User: What surface does this minibinder cover on its target, a bacterial putative flavin-nucleotide-binding protein?

Target: MWEPDYEREANYWIEKDAVSKKMNAERLKERIEAFLAERKTCALATACADLVRCTPIEYNYLDGSFYLFSEGGLKFKTLRDNKNVSLAIFDGYSGFGALKGLQVQGTASFIEPFSEEYIKLLDYKKIPIEGMKKLPKAMNLIKVVPKSFDLLDSDLKKEGVDSRQHLDVDN

Starting binder, 72 residues: SNSSEENEKAVQKLIKELRELLEEFKKKPSEEVKKLIEITAKVFFFVIMNLGKDSEEVREVTKKVKEFKRKN

Backbone model:
């Protein structure tokens, strides 16, 4: 039975990246942060064994990490066994070949309800803390610490660099 | 109880509180009741957004809160 050359195809972008015109890392970080600040939603990918979830969800990017409130769902089964996650943030199709998207690789954890970090996020979003405490169930808060970003932005060619840029996050 | 029941209880609690506060404000406007409406409404909208909750009651309360904000 025919199959693609999985290894060669998986390495395509690694090989292309080796010869690409790269943006300065600090400038790329600023561009990624601006991209994130202009948007609100992502697709959160979680996986374990043979269960994969791709969940549309609002994100909050603060202090270099992503914070996502969640009511539950099958992603709790995947996240129990595998903390490695990916986020995709992207614009809808425009029809002009203007492509803008961001892929994030990261590690997920759950923030304790009403801990210092949880309260900081509620304050950031201007959500009344005491009102949230009175609810019969605390809203789950997922934190994703990014390991790397891959930015696609067609406008980068106008700046003399390749449209695809990769940033590793030093932790 | 299960997570779905707890989420529904939270929504119903917020609906009841908003209805009561809005009625209290109609009868006796005060800055204290206005602030409580504003606080409770922020929690309400955050909760229904995250749950994807859409019902006739949610729509009715949303409309009343929006009218309150426009007038006050």
């Amino acid at each position: 039975m025919w199959e693609p050359d999985y290894e060669r195809e998986a390495n395509y972008w690694i090989e292309k990246d080796a010869v690409s015109k790269k943006m300065n890392a600090e400038r790329l970080k600023e561009r990624i942060e601006a991209f994130l600040a202009e948007r609100k939603t992502c697709a959160l990918a979680t996986a374990c064994a043979d269960l994969v979830r791709c969940t549309p969800i609002e994100y909050n990017y603060l202090d270099g990490s992503f914070y996502l409130f969640s009511e539950g769902g099958l992603k709790f089964k995947t996240l129990r066994d595998n903390k490695n996650v990916s986020l995709a943030i992207f614009d809808g199709y425009s029809g002009f070949g203007a492509l803008k998207g961001l892929q994030v690789q990261g590690t997920a954890s759950f923030i304790e309800p009403f801990s210092e970090e949880y309260i900081k996020l509620l304050d950031y979003k201007k959500i009344p803390i005491e009102g949230m405490k009175k609810l019969p169930k605390a809203m789950n808060l997922i934190k994703v610490v990014p390991k790397s970003f891959d930015l696609l932005d067609s406008d980068l060619k106008k700046e003399g660099v390749d449209s695809r840029q990769h940033l590793d996050v030093d932790n | 109880s299960n997570s779905s029941e707890e989420n529904e209880k939270a929504v119903q609690k917020l609906i009841k509180e908003l209805r009561e506060l809005l009625e209290e404000f109609k009868k006796k406007p005060s800055e204290e009741v206005k602030k409580l409406i504003e606080i409770t409404a922020k929690v309400f909208f955050f909760v229904i957004m995250n749950l994807g909750k859409d019902s006739e009651e949610v729509r009715e309360v949303t409309k009343k809160v929006k009218e309150f904000k426009r007038k006050n």

Expert: It covers a largely nonpolar patch, including the target's F69, I127, P128, M132, L135, P136 and M139, bordered by charged E58, E71 and K137. Binder helix 1 lies along target residues 135 to 137, and helix 2 covers most of the rest. All structures and effects on binding described here are computed predictions, not laboratory measurements.

User: Tell me whether the swap F46R leaves the binder binding the target better or worse than the start.

Expert: Worse, by prediction. F46 on helix 2 rests against the target's F69, I127 and M132, and with arginine the binder cannot be placed reliably. A charge probably sits poorly among those nonpolar groups. The start remains the current lead, the base for each variant until one outranks it.

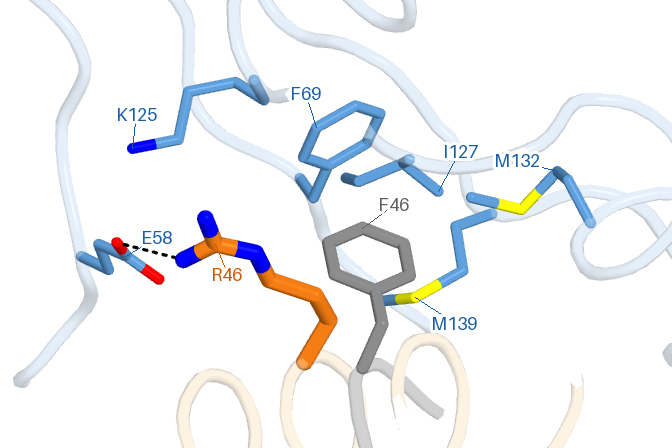
F46R, with the old side chain gray, the new one orange, and target residues including F69, I127 and M132 blue. Dashes in these pictures mark polar contacts in a single prediction; the text follows the consensus of the predictions, so the two can differ.

User: Verdict on A10L with L51V?

Expert: Detrimental, as modelled. A10 on helix 1 touches target P136, and L51 on helix 2 touches target E71. The variant has no dependable binding arrangement, and either swap could be responsible.

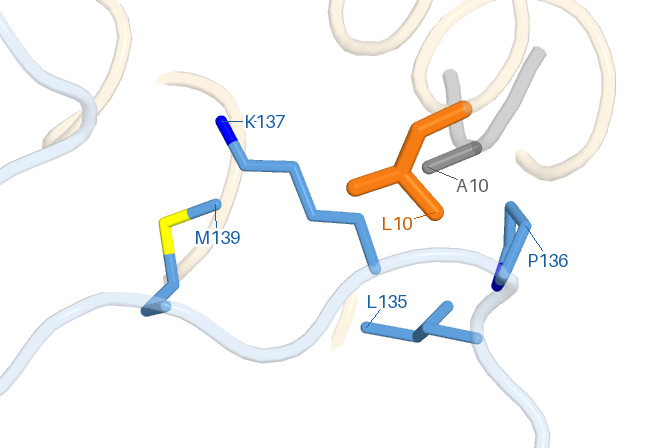
A10L beside target L135, P136, K137 and M139.

User: Is the interaction likely to be reinforced by K42I?

Expert: No, it is predicted to stay as is. Both side chains reach from helix 2 to target P128, suggesting that this contact needs no charge. K42 stays.

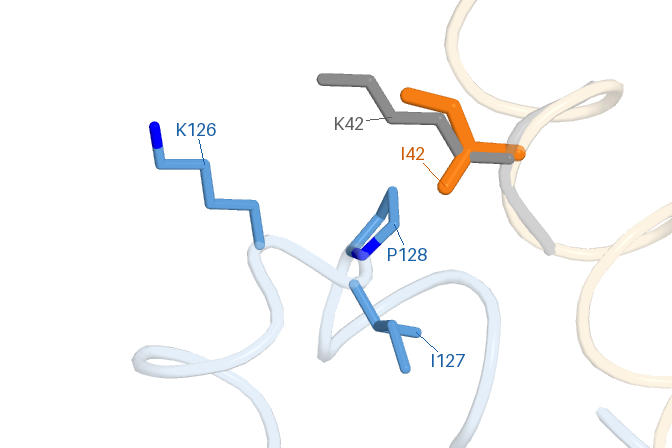
K42I beside target K126, I127 and P128.

User: With S3E, does the binder hold the target more or less tightly than the current lead does?

Expert: Less tightly, in the prediction. S3 on helix 1 only grazes target E71 and K137, and with glutamate the binder's placement becomes uncertain. Repulsion from E71 is one possible cause.

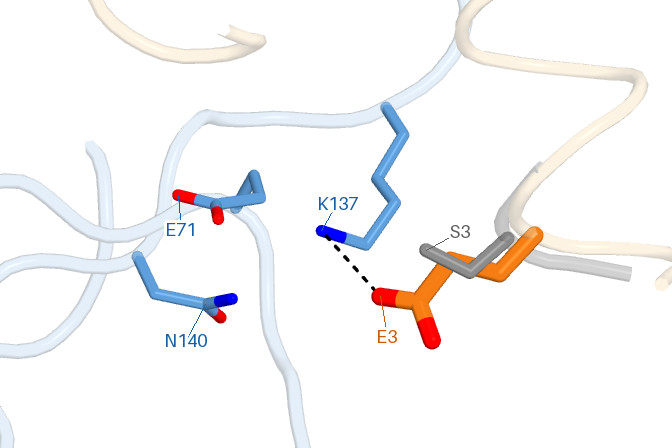
S3E near target E71, K137 and N140.

User: Verdict on L14V?

Expert: Predicted to be detrimental. L14 on helix 1 leans on target L135, and the variant yields no trustworthy complex. Valine may be too short to fill that space.

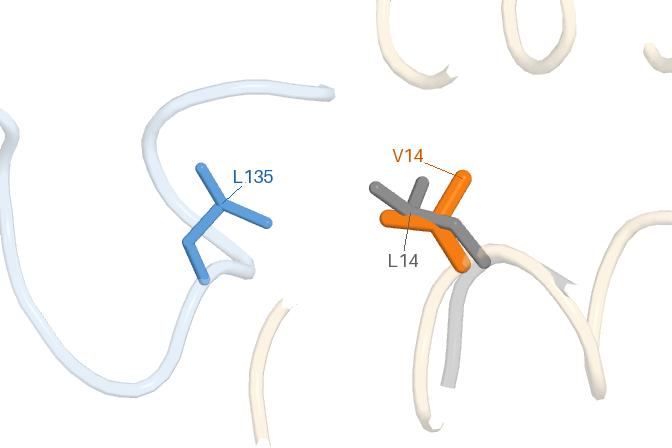
L14V opposite target L135.

User: Is S3V likely to reinforce the interaction?

Expert: No, computed binding is about equal. Valine settles against target K137, while binder V43 loses contact with target L135, so gain and loss may cancel. S3 stays.

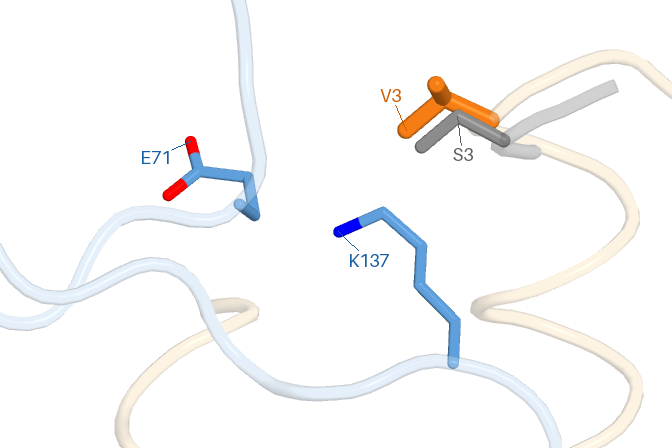
S3V near target E71 and K137.

User: Better or worse with N7D and F46Y together?

Expert: Predicted binding is worse. N7 on helix 1 skims target E71 and K137, and binder F46 occupies its nonpolar site, but the variant has no reliable fit. Aspartate might repel E71, or tyrosine's hydroxyl might resist burial; the pair cannot separate these.

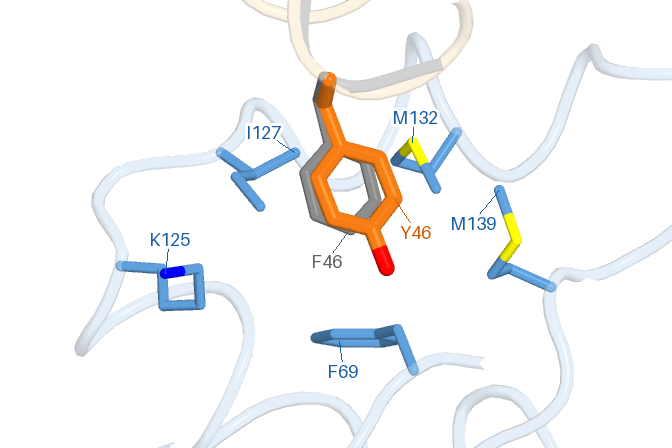
F46Y laid onto the earlier design's pose, near target F69, I127 and M132.

User: Verdict on A10V with M49H?

Expert: Beneficial, by prediction. Where alanine touches only target P136, valine also reaches L135 and K137. On helix 2, M49 hardly meets target E58, whereas histidine lies against it and forms a hydrogen bond. Binder N7 also gains a hydrogen bond to target K137, and binder K13 and L51 pick up target K134 and M139, respectively. Neither swap can be credited alone, and both enter the current lead.

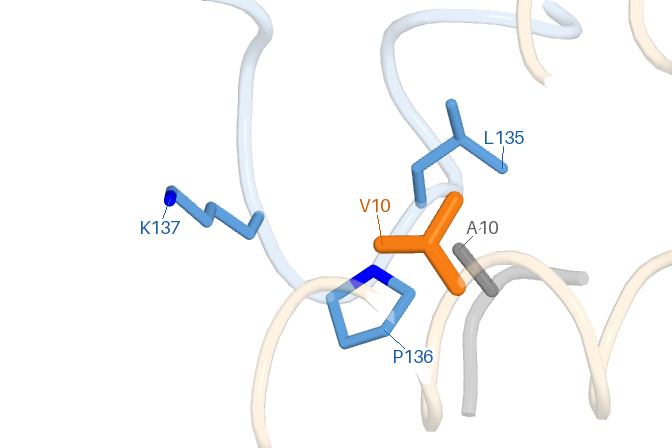
A10V beside target L135, P136 and K137.

User: Are E6K and N50H likely to reinforce the interaction?

Expert: No, it is expected to stay much the same. Position 6 on helix 1 touches target K137 either way. On helix 2, H50 adds target E58 and F69 to asparagine's contact with M139. Binder N7 gains a hydrogen bond to the target's E71 backbone, while binder S3 loses one to K137. More contacts need not mean a better design, and neither swap is kept.

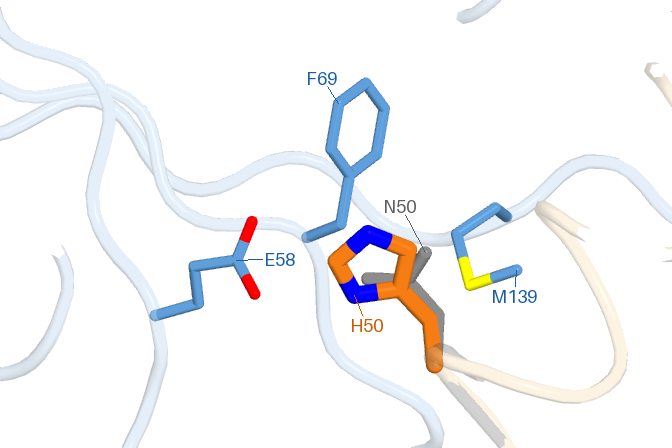
N50H near target E58, F69 and M139.

User: Tell me whether K13F binds better or worse than the current lead.

Expert: Far better, by prediction. Lysine on helix 1 touches only target K134, while phenylalanine spans K134, L135 and P136, plausibly shielding nonpolar surface from water. Binder E6 gains a salt bridge with target K137. Binder S3 and N7 gain hydrogen bonds to the target's E71 backbone, with S3 giving up its bond to K137. This becomes the current lead.

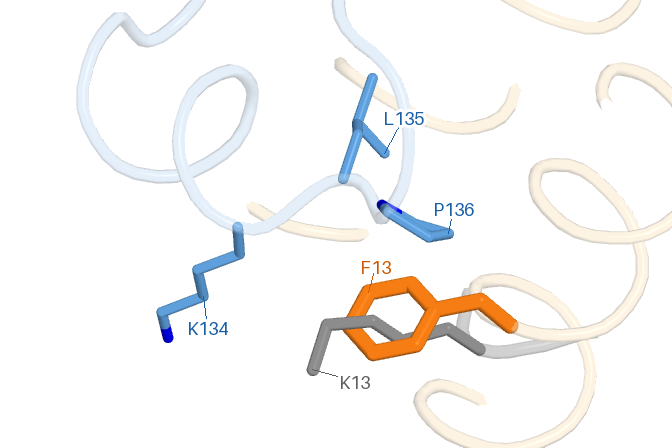
K13F beside target K134, L135 and P136.

User: Verdict on F13L?

Expert: Strongly detrimental in the prediction. Of the ring's three target partners, leucine keeps only P136. Binder E6 also loses its salt bridge, and binder V43 parts from target M132. Being nonpolar seems insufficient here without the ring's breadth.

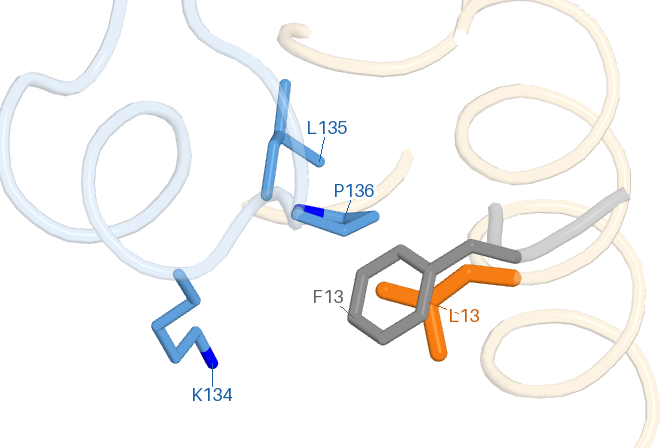
F13L beside target K134, L135 and P136.

User: Is the interaction likely to be reinforced by N50V?

Expert: Yes, it is predicted to strengthen. In the current lead, N50 only brushes target F69, E71 and M139. Valine sits against F69, and binder V10 and V47 both gain contact with target M139, though binder S3 loses its bond to the target's E71 backbone. A compact nonpolar group probably suits this spot, and V50 joins the current lead.

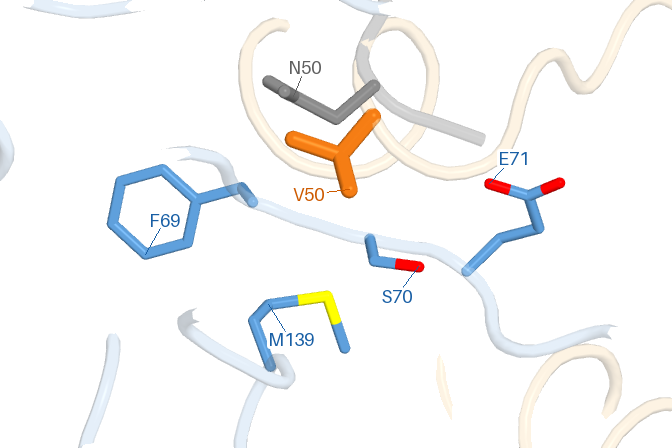
N50V near target F69, S70, E71 and M139.

User: Does the E6D variant bind better or worse than the current lead?

Expert: Neither; modelled binding looks about equal. The shorter aspartate still touches target K137 but lacks the salt bridge, suggesting that the bridge contributes little. E6 stays.

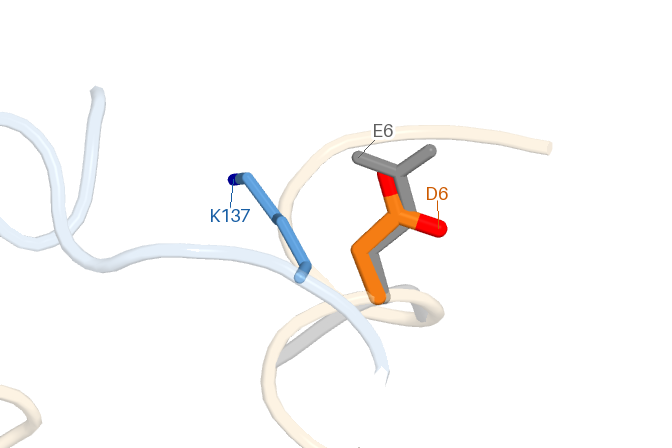
E6D beside target K137.

User: Verdict on L14F?

Expert: Predicted to be highly detrimental. Phenylalanine still meets target L135, but binder V10 loses target L135 and K137, and binder N7 loses its hydrogen bond to K137. Helix 2 gains contacts with target L135, M139 and the K126 backbone, apparently without compensating. The bulkier ring may nudge helix 1 out of position.

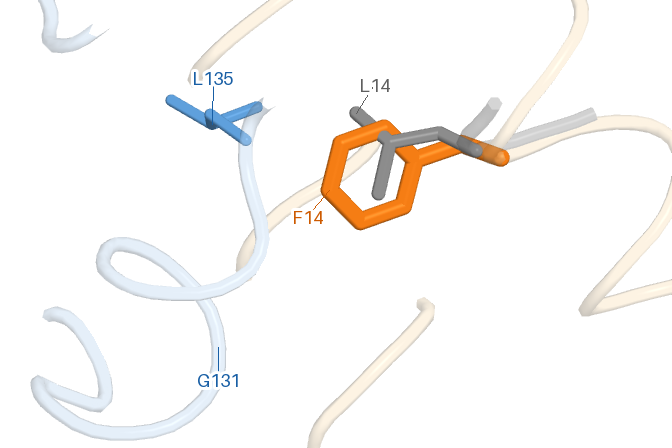
L14F near target G131 and L135.

User: Is L51K likely to reinforce the interaction?

Expert: No, the swap is expected to undermine it. Leucine touches target E71 and M139, whereas lysine forms a salt bridge with E71 and leaves M139. Binder V10 also loses M139, and binder E6 its salt bridge. An exposed charge pair may be worth less than the nonpolar packing it replaces.

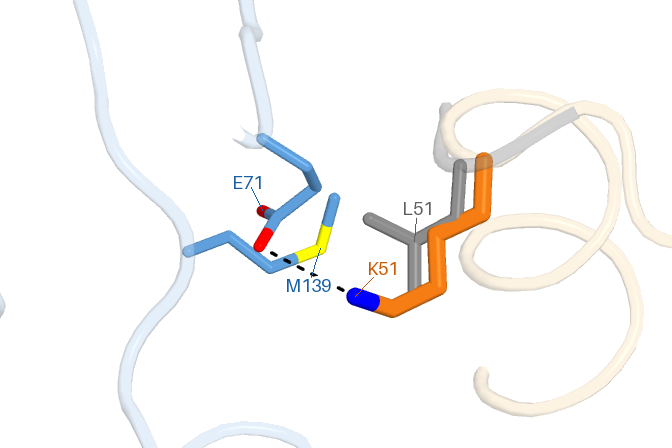
L51K beside target E71 and M139.

User: Better or worse with V10I and L14N?

Expert: Worse, as computed. Isoleucine keeps target L135 and K137 but trades M139 for P136, and asparagine scarcely reaches leucine's partner, target L135. Binder V43 also loses L135, and binder N7 its bond to K137. Uncovering L135 is a plausible cause, though neither swap is isolated.

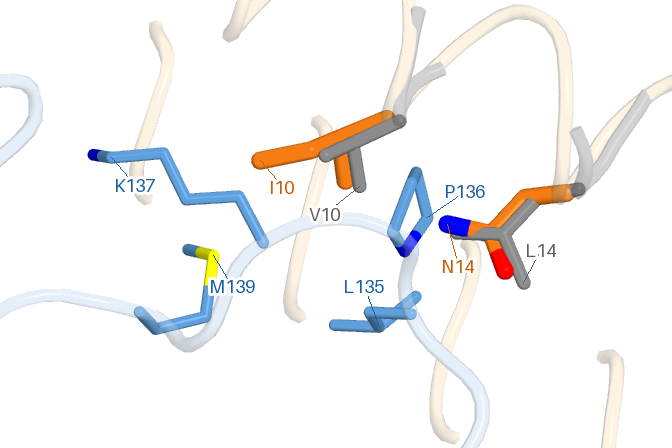
V10I and L14N near target L135, P136, K137 and M139.

User: Verdict on F46H?

Expert: Detrimental, by prediction. Histidine keeps the same target neighbors, F69, I127 and M132, while target M139 loses binder V10 and V47 and gains V50. The more polar ring probably suits this oily site less well.

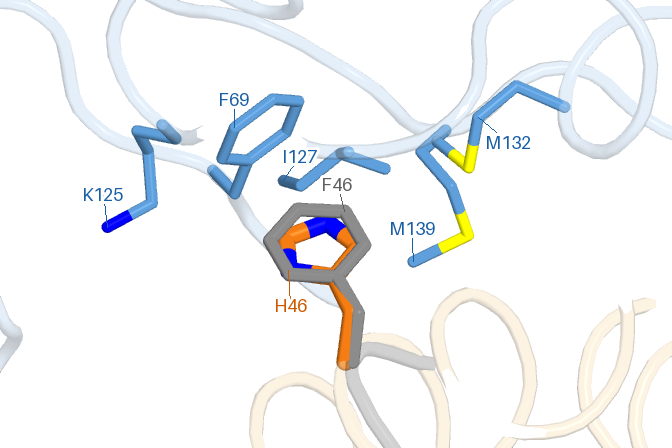
F46H among target F69, I127, M132 and M139.

User: Is the interaction likely to be reinforced by H49K?

Expert: No, predicted binding holds about level. A salt bridge to target E58 replaces histidine's hydrogen bond and packing, and binder V50 gains target M139. Either polar partner seems to serve E58, and H49 stays.

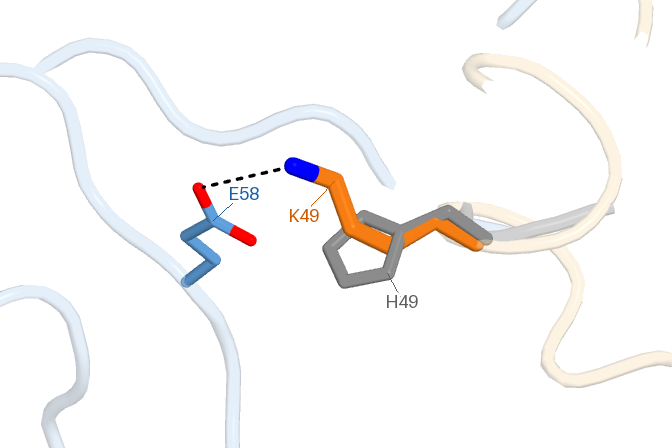
H49K beside target E58.

User: Which design ranks best overall?

Expert: The one carrying A10V, K13F, M49H and N50V. Its predicted binding is far better than the start's, and its interface is modelled with confidence.

Final binder: SNSSEENEKVVQFLIKELRELLEEFKKKPSEEVKKLIEITAKVFFFVIHVLGKDSEEVREVTKKVKEFKRKN

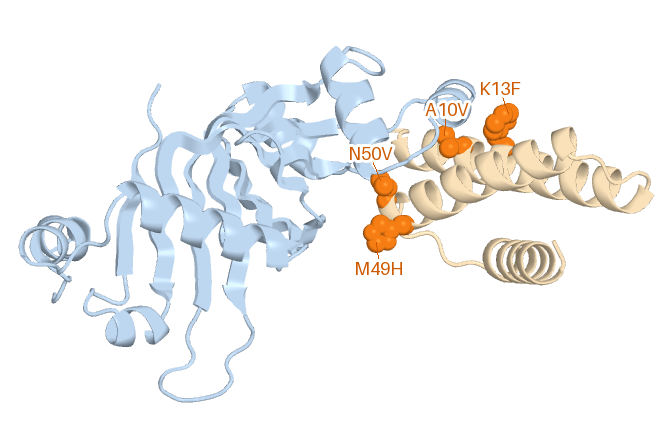
The final complex, with the target pale blue, the binder pale orange and side chains that differ from the start as orange spheres.

User: What does this target want from a binder?

Expert: The predictions favor closely fitted nonpolar side chains on both helices. On helix 1, that means compact V10, aromatic F13 and medium-sized L14 around target L135. On helix 2, it means F46 against target F69, I127 and M132, with binder V50 on target F69 and binder L51 on target M139. Binder I39, V43 and V47 add packing, though no variant changes them. At the edge, binder N7 hydrogen-bonds to target E71 and K137, and histidine or lysine at binder position 49 pairs with target E58.

Binder positions 6 and 42 tolerate the swaps tried. The predictions argue against arginine or histidine at 46, glutamate at 3, lysine at 51, lysine or leucine in place of the ring at 13, and either shrinking or enlarging L14.